Designing a minibinder against an HPt domain from Thermodesulfobacteriota

A histidine on an exposed helix is the most distinctive residue of this site, as befits an HPt domain, a family that relays phosphoryl groups through histidine. The target was an HPt domain-containing protein from Thermodesulfobacteriota, and the binder was a three-helix miniprotein of 63 residues.

Target sequence: MVKWQREKLLQELEPEELNELLEIFYLSSKQLTEEIEKALSSGEIDTVREKAHSLKGACATIFLEEAHVLAFNLEKAVSLAEAQNLFKKLKKELKAFWQMLEKRSKDNDK

Starting binder sequence: SRLREIYDRYQAYRNGEISEEELGDDREAVRLMVEGFSGDLPEDDWEENRARIVRELFAALRQ

Modelled complex:
Amino acid sequence: MVKWQREKLLQELEPEELNELLEIFYLSSKQLTEEIEKALSSGEIDTVREKAHSLKGACATIFLEEAHVLAFNLEKAVSLAEAQNLFKKLKKELKAFWQMLEKRSKDNDK
Amino acid sequence: SRLREIYDRYQAYRNGEISEEELGDDREAVRLMVEGFSGDLPEDDWEENRARIVRELFAALRQ
């Protein structure tokens, strides 16, 4: 189950504003994940670190705690093998969250 | 939406396609988006900084 501290965002935002923020997170995190995957395939560890740094910020900003921890550790990875393992876990966590967002959007659209 | 427009301008700014001057009235909103989505926040204050960034970003959008 995805651990998401959504109530911390609702302390600052109206529900409509939260939906807008989540749309941007969805777009940003999908793009960053694709860039990390390509960088790993090419062995470009500096690019992996750069994009993990951004993903860490995005996850932290929406209080998505487990993905935040994984992105933090991915940025600190010292080898390509370690980065691959961490990215696999991070991608799994993000995919679960994306599926939750997609289901939530369909329920709102009716 | 207005937030999506700011996100698109943020990406253009990050890619060097537009300058800070070209952002005009959107400068503050893009700056907040850079701060929140680039991961440049101090580790020791970021729970408070995360809430602040979200609050200030949407305040800027309301103007």
């Amino acid at each position: 189950m995805v651990k998401w501290q959504r109530e911390k965002l609702l302390q600052e935002l109206e529900p409509e504003e939260l939906n807008e923020l989540l749309e941007i997170f969805y777009l940003s995190s999908k793009q960053l994940t694709e860039e990390i995957e390509k960088a790993l395939s090419s062995g470009e560890i500096d690019t992996v670190r750069e994009k993990a740094h951004s993903l860490k910020g995005a996850c932290a900003t929406i209080f998505l705690e487990e993905a935040h921890v994984l992105a933090f550790n991915l940025e600190k990875a010292v080898s390509l093998a370690e980065a691959q393992n961490l990215f696999k876990k991070l991608k799994k966590e993000l995919k679960a969250f994306w599926q939750m967002l997609e289901k939530r959007s369909k329920d709102n659209d009716k | 939406s207005r937030l999506r427009e700011i996100y698109d301008r943020y990406q253009a700014y990050r890619n060097g396609e537009i300058s800070e001057e070209e952002l005009g009235d959107d400068r503050e909103a893009v700056r907040l988006m850079v701060e929140g989505f680039s991961g440049d926040l101090p580790e020791d204050d970021w729970e408070e900084n995360r809430a602040r960034i979200v609050r200030e970003l949407f305040a800027a959008l309301r103007q």

All structures were modelled, and every verdict on binding came from a computed interface score, not an experiment. Each trial edited the current lead, initially the starting binder, and was compared with it.

1. The first trial combined p.Asp40Tyr + p.Arg50Leu + p.Ala51Asn + p.Val54Thr. Binder Asp40 had hydrogen-bonded to target His53, and binder Arg50 had lain against target Ala60, Thr61 and Phe63 while pairing with Glu65. Binder Ala51 had touched target Glu12, and binder Val54 the target's Leu13 and Leu21. The variant was far inferior by the score. No reliable pose emerged, although placing a polar threonine against leucines was one plausible cost.

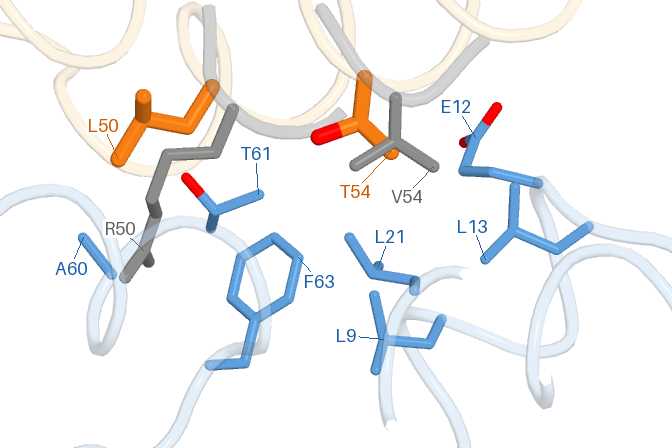
Edits p.Arg50Leu + p.Val54Thr near target Leu13, Leu21, Ala60, Thr61 and Phe63, with old side chains in gray, new ones in orange and target residues in blue. Dashes in these pictures mark polar contacts in a single prediction; some don't hold up in repeat predictions, and the text doesn't count them.

2. Next came p.Tyr7Thr + p.Gln11Asn + p.Gly36His + p.Arg55His. Binder Tyr7 had rested on target Ile24 and Ser28. Binder Gln11 and the Gly36 backbone had hydrogen-bonded to target Gln31 and Thr61, respectively, and binder Arg55 had paired with target Glu12. The edits were predicted to impair binding severely. The complex could not be modelled with confidence, but shorter side chains at 7, 11 and 55 may have fallen short of their partners.

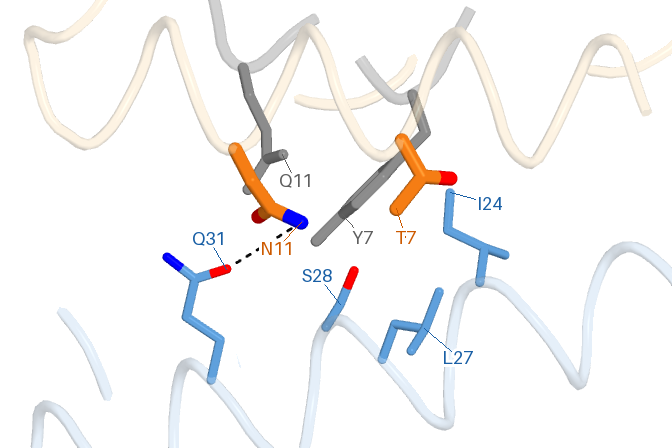
Edits p.Tyr7Thr + p.Gln11Asn beside target Ile24, Leu27, Ser28 and Gln31.

3. The edits p.Tyr7Phe + p.Ser38Asn changed the binder's ring on target Ile24 and Ser28, and a serine whose backbone bonded to target His53. The score was essentially unchanged, and the lead was retained. Both contacts survived, and binder Asn38 added a hydrogen bond to target Ser54. The ring apparently mattered more than its hydroxyl.

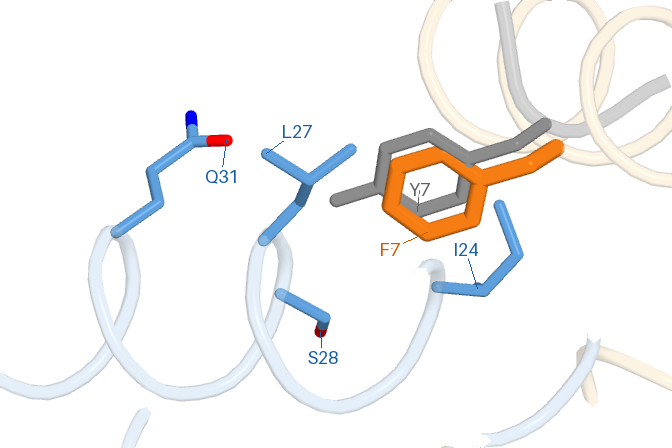
Edit p.Tyr7Phe beside target Ile24, Leu27, Ser28 and Gln31.

4. In p.Leu3Asn + p.Arg50Lys, the binder gave up a leucine lying on target Glu20 and Ile24, and the arginine that bonded to the target's Ala60 backbone and Glu65. This design was much inferior by the score. Its placement was uncertain. Lysine preserved the charge, while asparagine offered target Ile24 a poor hydrophobic partner, but neither edit was tested alone.

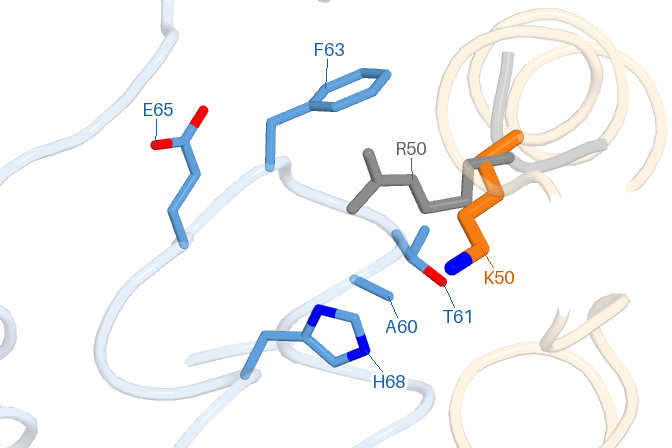
Edit p.Arg50Lys near target Ala60, Thr61, Phe63 and Glu65.

5. This trial introduced p.Tyr7Phe + p.Phe37Met + p.Gly39Asn + p.Phe58Gly. Besides the tyrosine on target Ile24, it replaced binder Phe37, on target Leu21 and Ala58; binder Gly39, whose backbone bonded to target His53; and binder Phe58, on target Leu13, Glu17 and Leu21. The combination was predicted to impair binding. No dependable pose was found. Since p.Tyr7Phe had appeared harmless earlier, suspicion fell on the other edits, especially the removal of both rings from target Leu21.

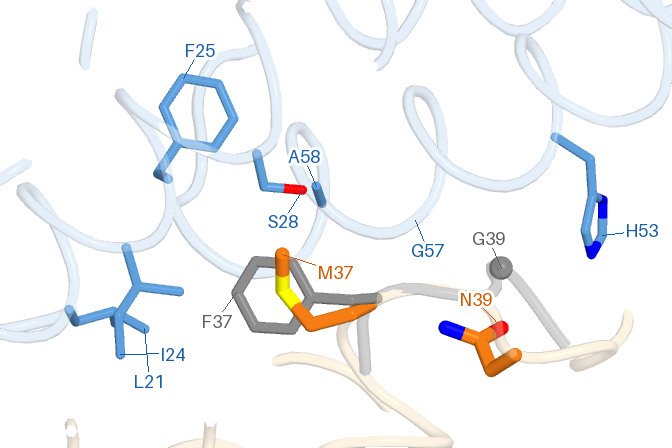
Edits p.Phe37Met + p.Gly39Asn near target Leu21, Phe25, His53 and Ala58.

6. The pair p.Gly36Ala + p.Ser38Gly altered the end of the binder's second helix, where the backbone at 36 and 38 had bonded to target Thr61 and His53, respectively. The variant was superior by the score and became the current lead. Binder Ala36 nestled against target Thr61 and made a backbone-to-backbone hydrogen bond with target Ala58, while binder Gly38 only grazed the surface. Binder Phe37 gained target Phe25, and binder Arg50 left target Thr61. An added methyl and a more flexible neighbour probably let the helix seat more closely.

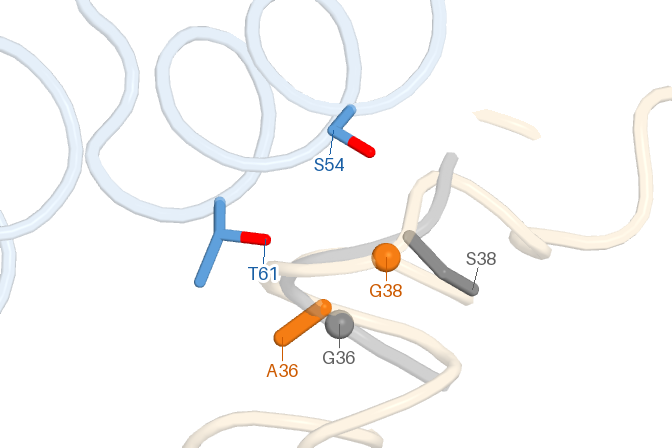
Edits p.Gly36Ala + p.Ser38Gly beside target Ser54 and Thr61.

7. The edits p.Leu41Phe + p.Phe58Leu replaced a binder loop leucine that skimmed target Ala60, and the ring covering target Leu13, Glu17 and Leu21. They were predicted to impair binding greatly. Binder Phe41 still made only glancing contact, whereas binder Leu58 kept target Glu17 but lost both leucines. Uncovering that hydrophobic patch was the likeliest cause.

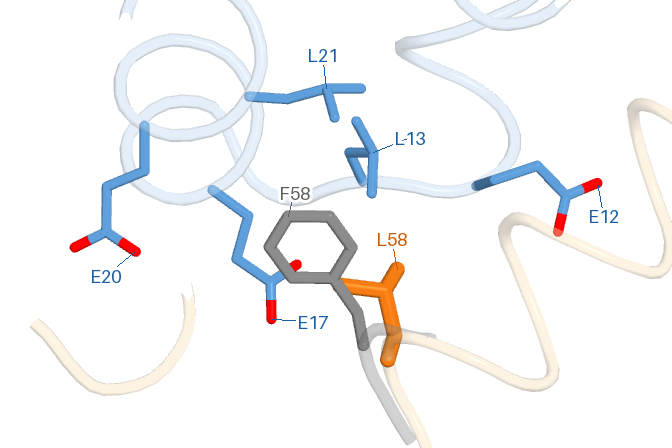
Edit p.Phe58Leu near target Leu13, Glu17 and Leu21.

8. With p.Glu47Ile + p.Arg50Glu, the binder exchanged the residues that formed salt bridges to target Lys8 and Glu65. The result was inferior by the score. Binder Ile47 lay against target Lys8 and Phe63, and binder Glu50 hydrogen-bonded to target Thr61, but both bridges vanished. So did the binder's backbone bonds from Ala36 to target Ala58 and from Gly39 to target His53. Losing the acid opposite Lys8 and adding one near Glu65 may both have been costly.

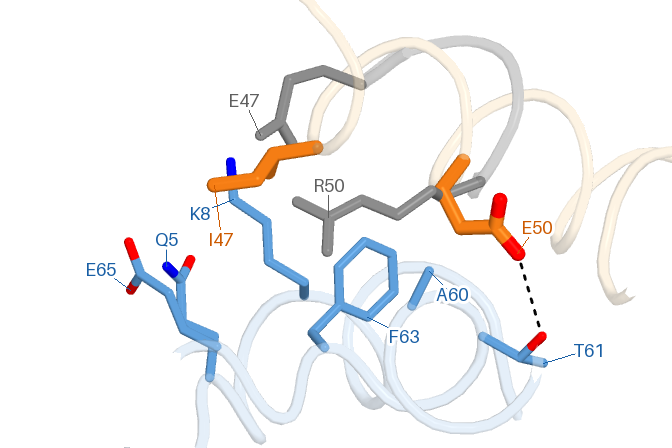
Edits p.Glu47Ile + p.Arg50Glu near target Lys8, Thr61, Phe63 and Glu65.

9. The next set was p.Leu3Val + p.Arg4Ala + p.Phe37Asn + p.Gly39Ser. Binder Leu3 and Arg4 had flanked target Ile24, and binder Gly39 had bonded to target His53. Binder Phe37 had sat among target Leu21, Ile24, Phe25, Ser28 and Ala58. By the score, the variant was far inferior. It yielded no trustworthy pose, but a small amide seemed ill suited to that largely nonpolar pocket.

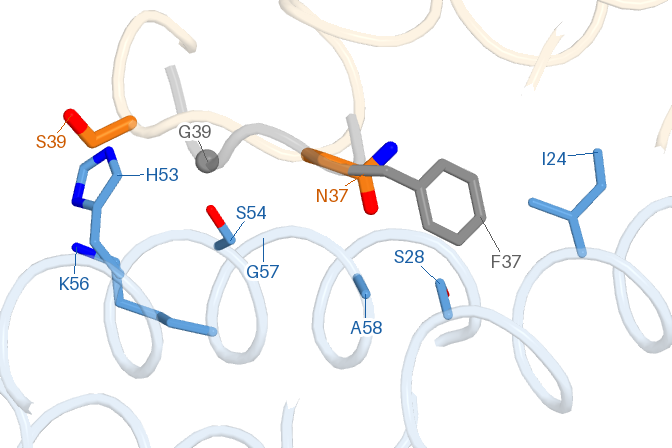
Edits p.Phe37Asn + p.Gly39Ser near target Ile24, Ser28, His53 and Ala58.

10. The edits p.Tyr7Gly + p.Phe37Leu removed two binder rings that had both touched target Ile24 and Ser28. A large impairment of binding was predicted. The binder's position was unresolved, so the explanation remained tentative: glycine offered no packing and tends to weaken helices, and leucine was probably too small for the pocket.

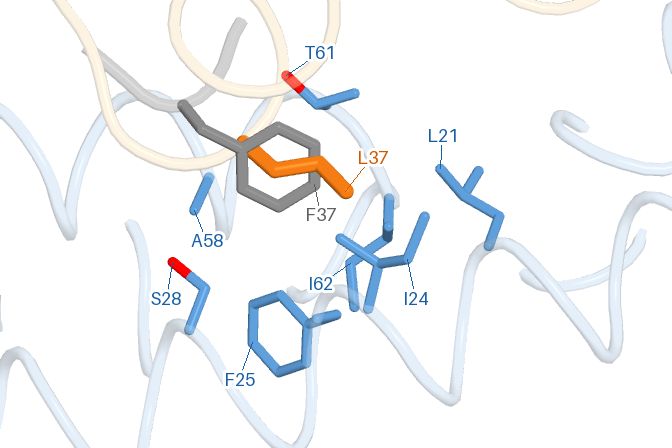
Edit p.Phe37Leu among target Leu21, Ile24, Phe25, Ser28 and Ala58.

11. In p.Leu41Ile + p.Glu47Asp, the binder's leucine skimming target Ala60 and its glutamate paired with target Lys8 each gave way to a close relative. The design was far superior by the score and became the current lead. Binder Asp47 kept the salt bridge, and binder Ile41 brushed target Gly57, Ala60 and Thr61. These modest differences did not explain so large a gain.

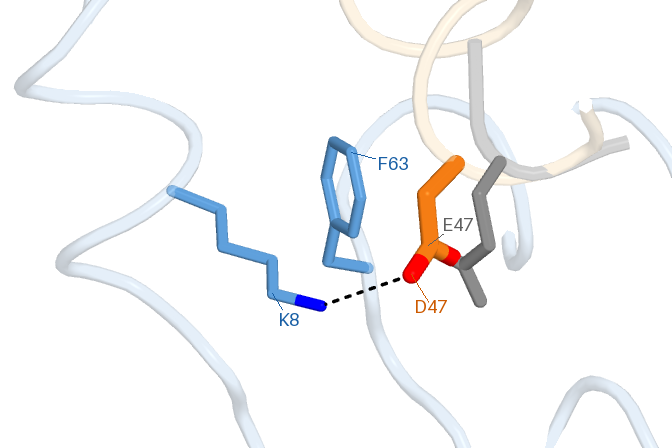
Edit p.Glu47Asp beside target Lys8 and Phe63.

12. This trial combined p.Arg4Leu + p.Trp46Phe + p.Arg50Ala + p.Val54Leu. Binder Arg4 had touched target Ile24 and Leu27, and binder Trp46 the target's Ala60 and His68. Binder Arg50 had paired with target Glu65 while lying near the like-charged target Lys8, and binder Val54 had met target Leu9, Leu13 and Leu21. The edits were predicted to impair binding sharply. No convincing pose resulted; a smaller ring at 46 or crowding at 54 could have contributed.

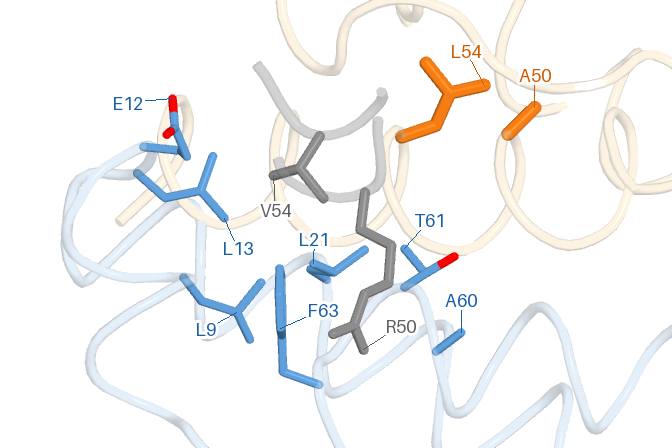
Edits p.Arg50Ala + p.Val54Leu, superimposed on the earlier design's pose, near target Leu9, Leu13, Leu21 and Phe63.

13. The pair p.Gln11Arg + p.Glu43Asp changed the binder's hydrogen-bond partner for target Gln31 and a loop residue without steady contact. The variant scored about level with the current lead, which stayed. Binder Arg11 preserved the bond and binder Asp43 remained unengaged, suggesting that either long polar side chain could serve at 11.

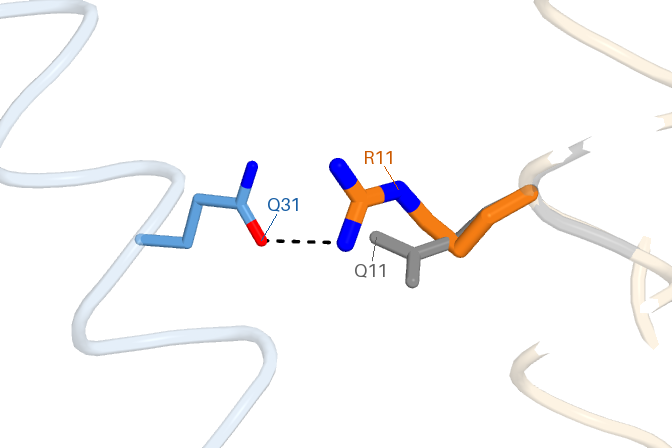
Edit p.Gln11Arg beside target Gln31.

14. The edits were p.Asp8Glu + p.Glu22Asp + p.Asp47Glu + p.Arg50Ala. Binder Asp8 and Glu22 had made no lasting contact, binder Asp47 had paired with target Lys8, and binder Arg50 had bonded to target Ala60 and Glu65. The set was predicted to improve binding and became the current lead. Binder Ala50 touched target Phe63, as did the restored Glu47, which kept its bridge despite approaching target Glu65. Positions 8 and 22 stayed unengaged. Elsewhere, binder Arg4 paired with target Glu23, binder Tyr7 bonded to target Ser28, and binder Glu43 reached target Lys56, though binder Val54 left target Leu21. Relief of repulsion with target Lys8 may have helped. The arginine at 50 was evidently dispensable here, pointing to the other edits in trial 12.

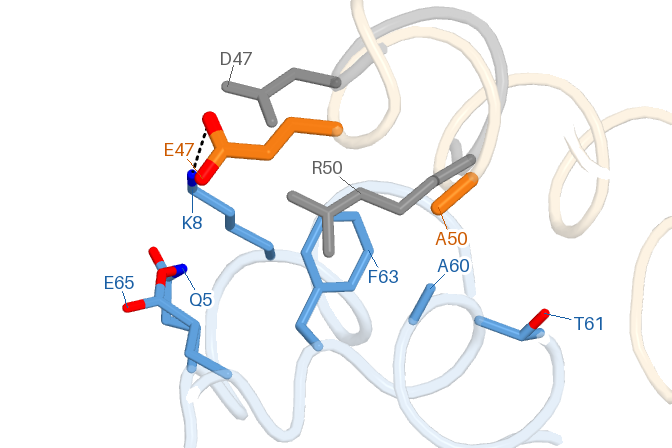
Edits p.Asp47Glu + p.Arg50Ala near target Lys8, Ala60, Phe63 and Glu65.

15. With p.Tyr7Ala + p.Phe58Met, the binder lost its ring on target Ile24 and Ser28 and its ring on target Leu13, Glu17 and Leu21. The variant was markedly inferior by the score. Binder Ala7 touched only target Ile24, and binder Met58 no longer reached target Leu21. The backbone bond between binder Ala36 and target Ala58 also disappeared. Neither replacement seemed able to supply a ring's broad surface.

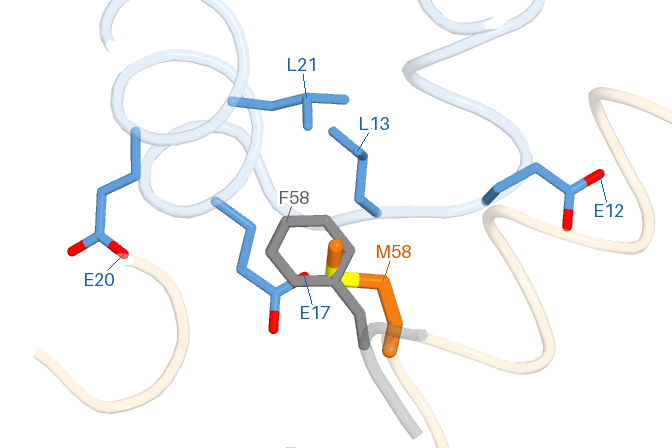
Edit p.Phe58Met near target Leu13, Glu17 and Leu21.

16. The edits p.Phe37Leu + p.Arg55Gln replaced the binder's phenylalanine in the pocket by target Phe25 and its arginine paired with target Glu12. Binding was predicted to be strongly impaired. Binder Leu37 gained a backbone bond to target Ser54 but packed only against target Ala58, and binder Ala36 lost its hold on target Ala58 and Thr61. Binder Gln55 offered target Glu12 a hydrogen bond in place of the salt bridge. An underfilled pocket and weaker charge pairing were plausible causes.

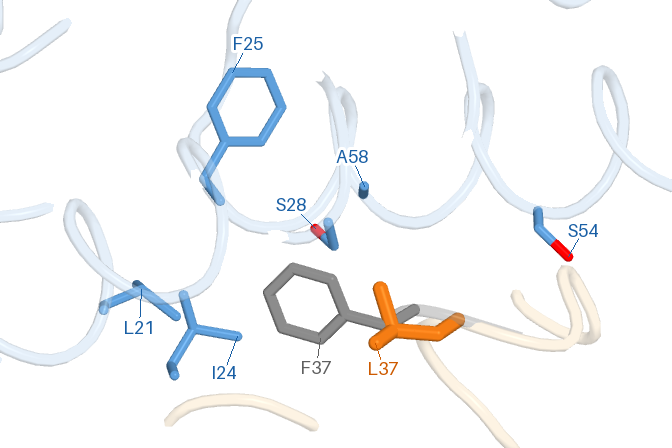
Edit p.Phe37Leu near target Leu21, Ile24, Phe25, Ser54 and Ala58.

The best design came from trial 14. It carried p.Asp8Glu + p.Glu22Asp + p.Gly36Ala + p.Ser38Gly + p.Leu41Ile + p.Arg50Ala, was far superior to the start by the score, and had a confidently modelled interface.

Final binder sequence: SRLREIYERYQAYRNGEISEEDLGDDREAVRLMVEAFGGDIPEDDWEENAARIVRELFAALRQ

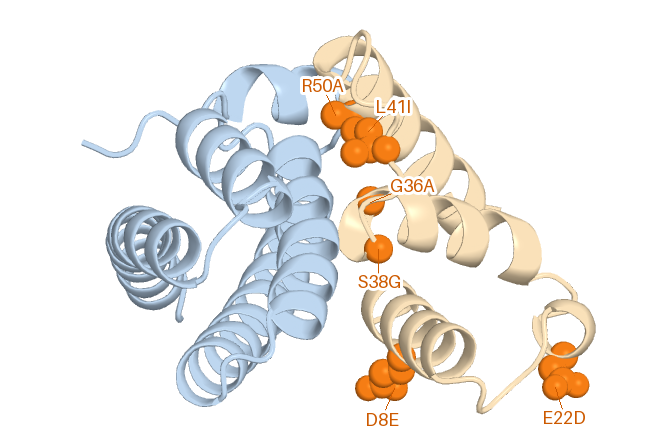
The whole final complex, with the target in pale blue, the binder in pale orange and side chains that differ from the start as orange spheres.

The predictions favored aromatic cover for the target's nonpolar surface: binder Phe37 in the pocket around target Leu21, Ile24, Phe25 and Ala58, binder Phe58 over target Leu13 and Leu21, and a ring at binder position 7 against target Ile24. Binder Leu3, Trp46 and Val54 extended this packing.

Near target His53 and Thr61, the favored binder had small residues (Ala36, Gly38 and Gly39), followed by a hydrogen-bonding Asp40 and by Ile41. Alanine sufficed at binder position 50. Around the rim, binder Arg4, Arg55 and Arg62 met target Glu23, Glu12 and Glu17, while binder Glu43 and Glu47 met target Lys56 and Lys8.

The predictions disfavored shrinking the rings, placing polar side chains on the hydrophobic patches, and removing the acid opposite target Lys8. Because every trial combined edits, each single-position preference remained an inference.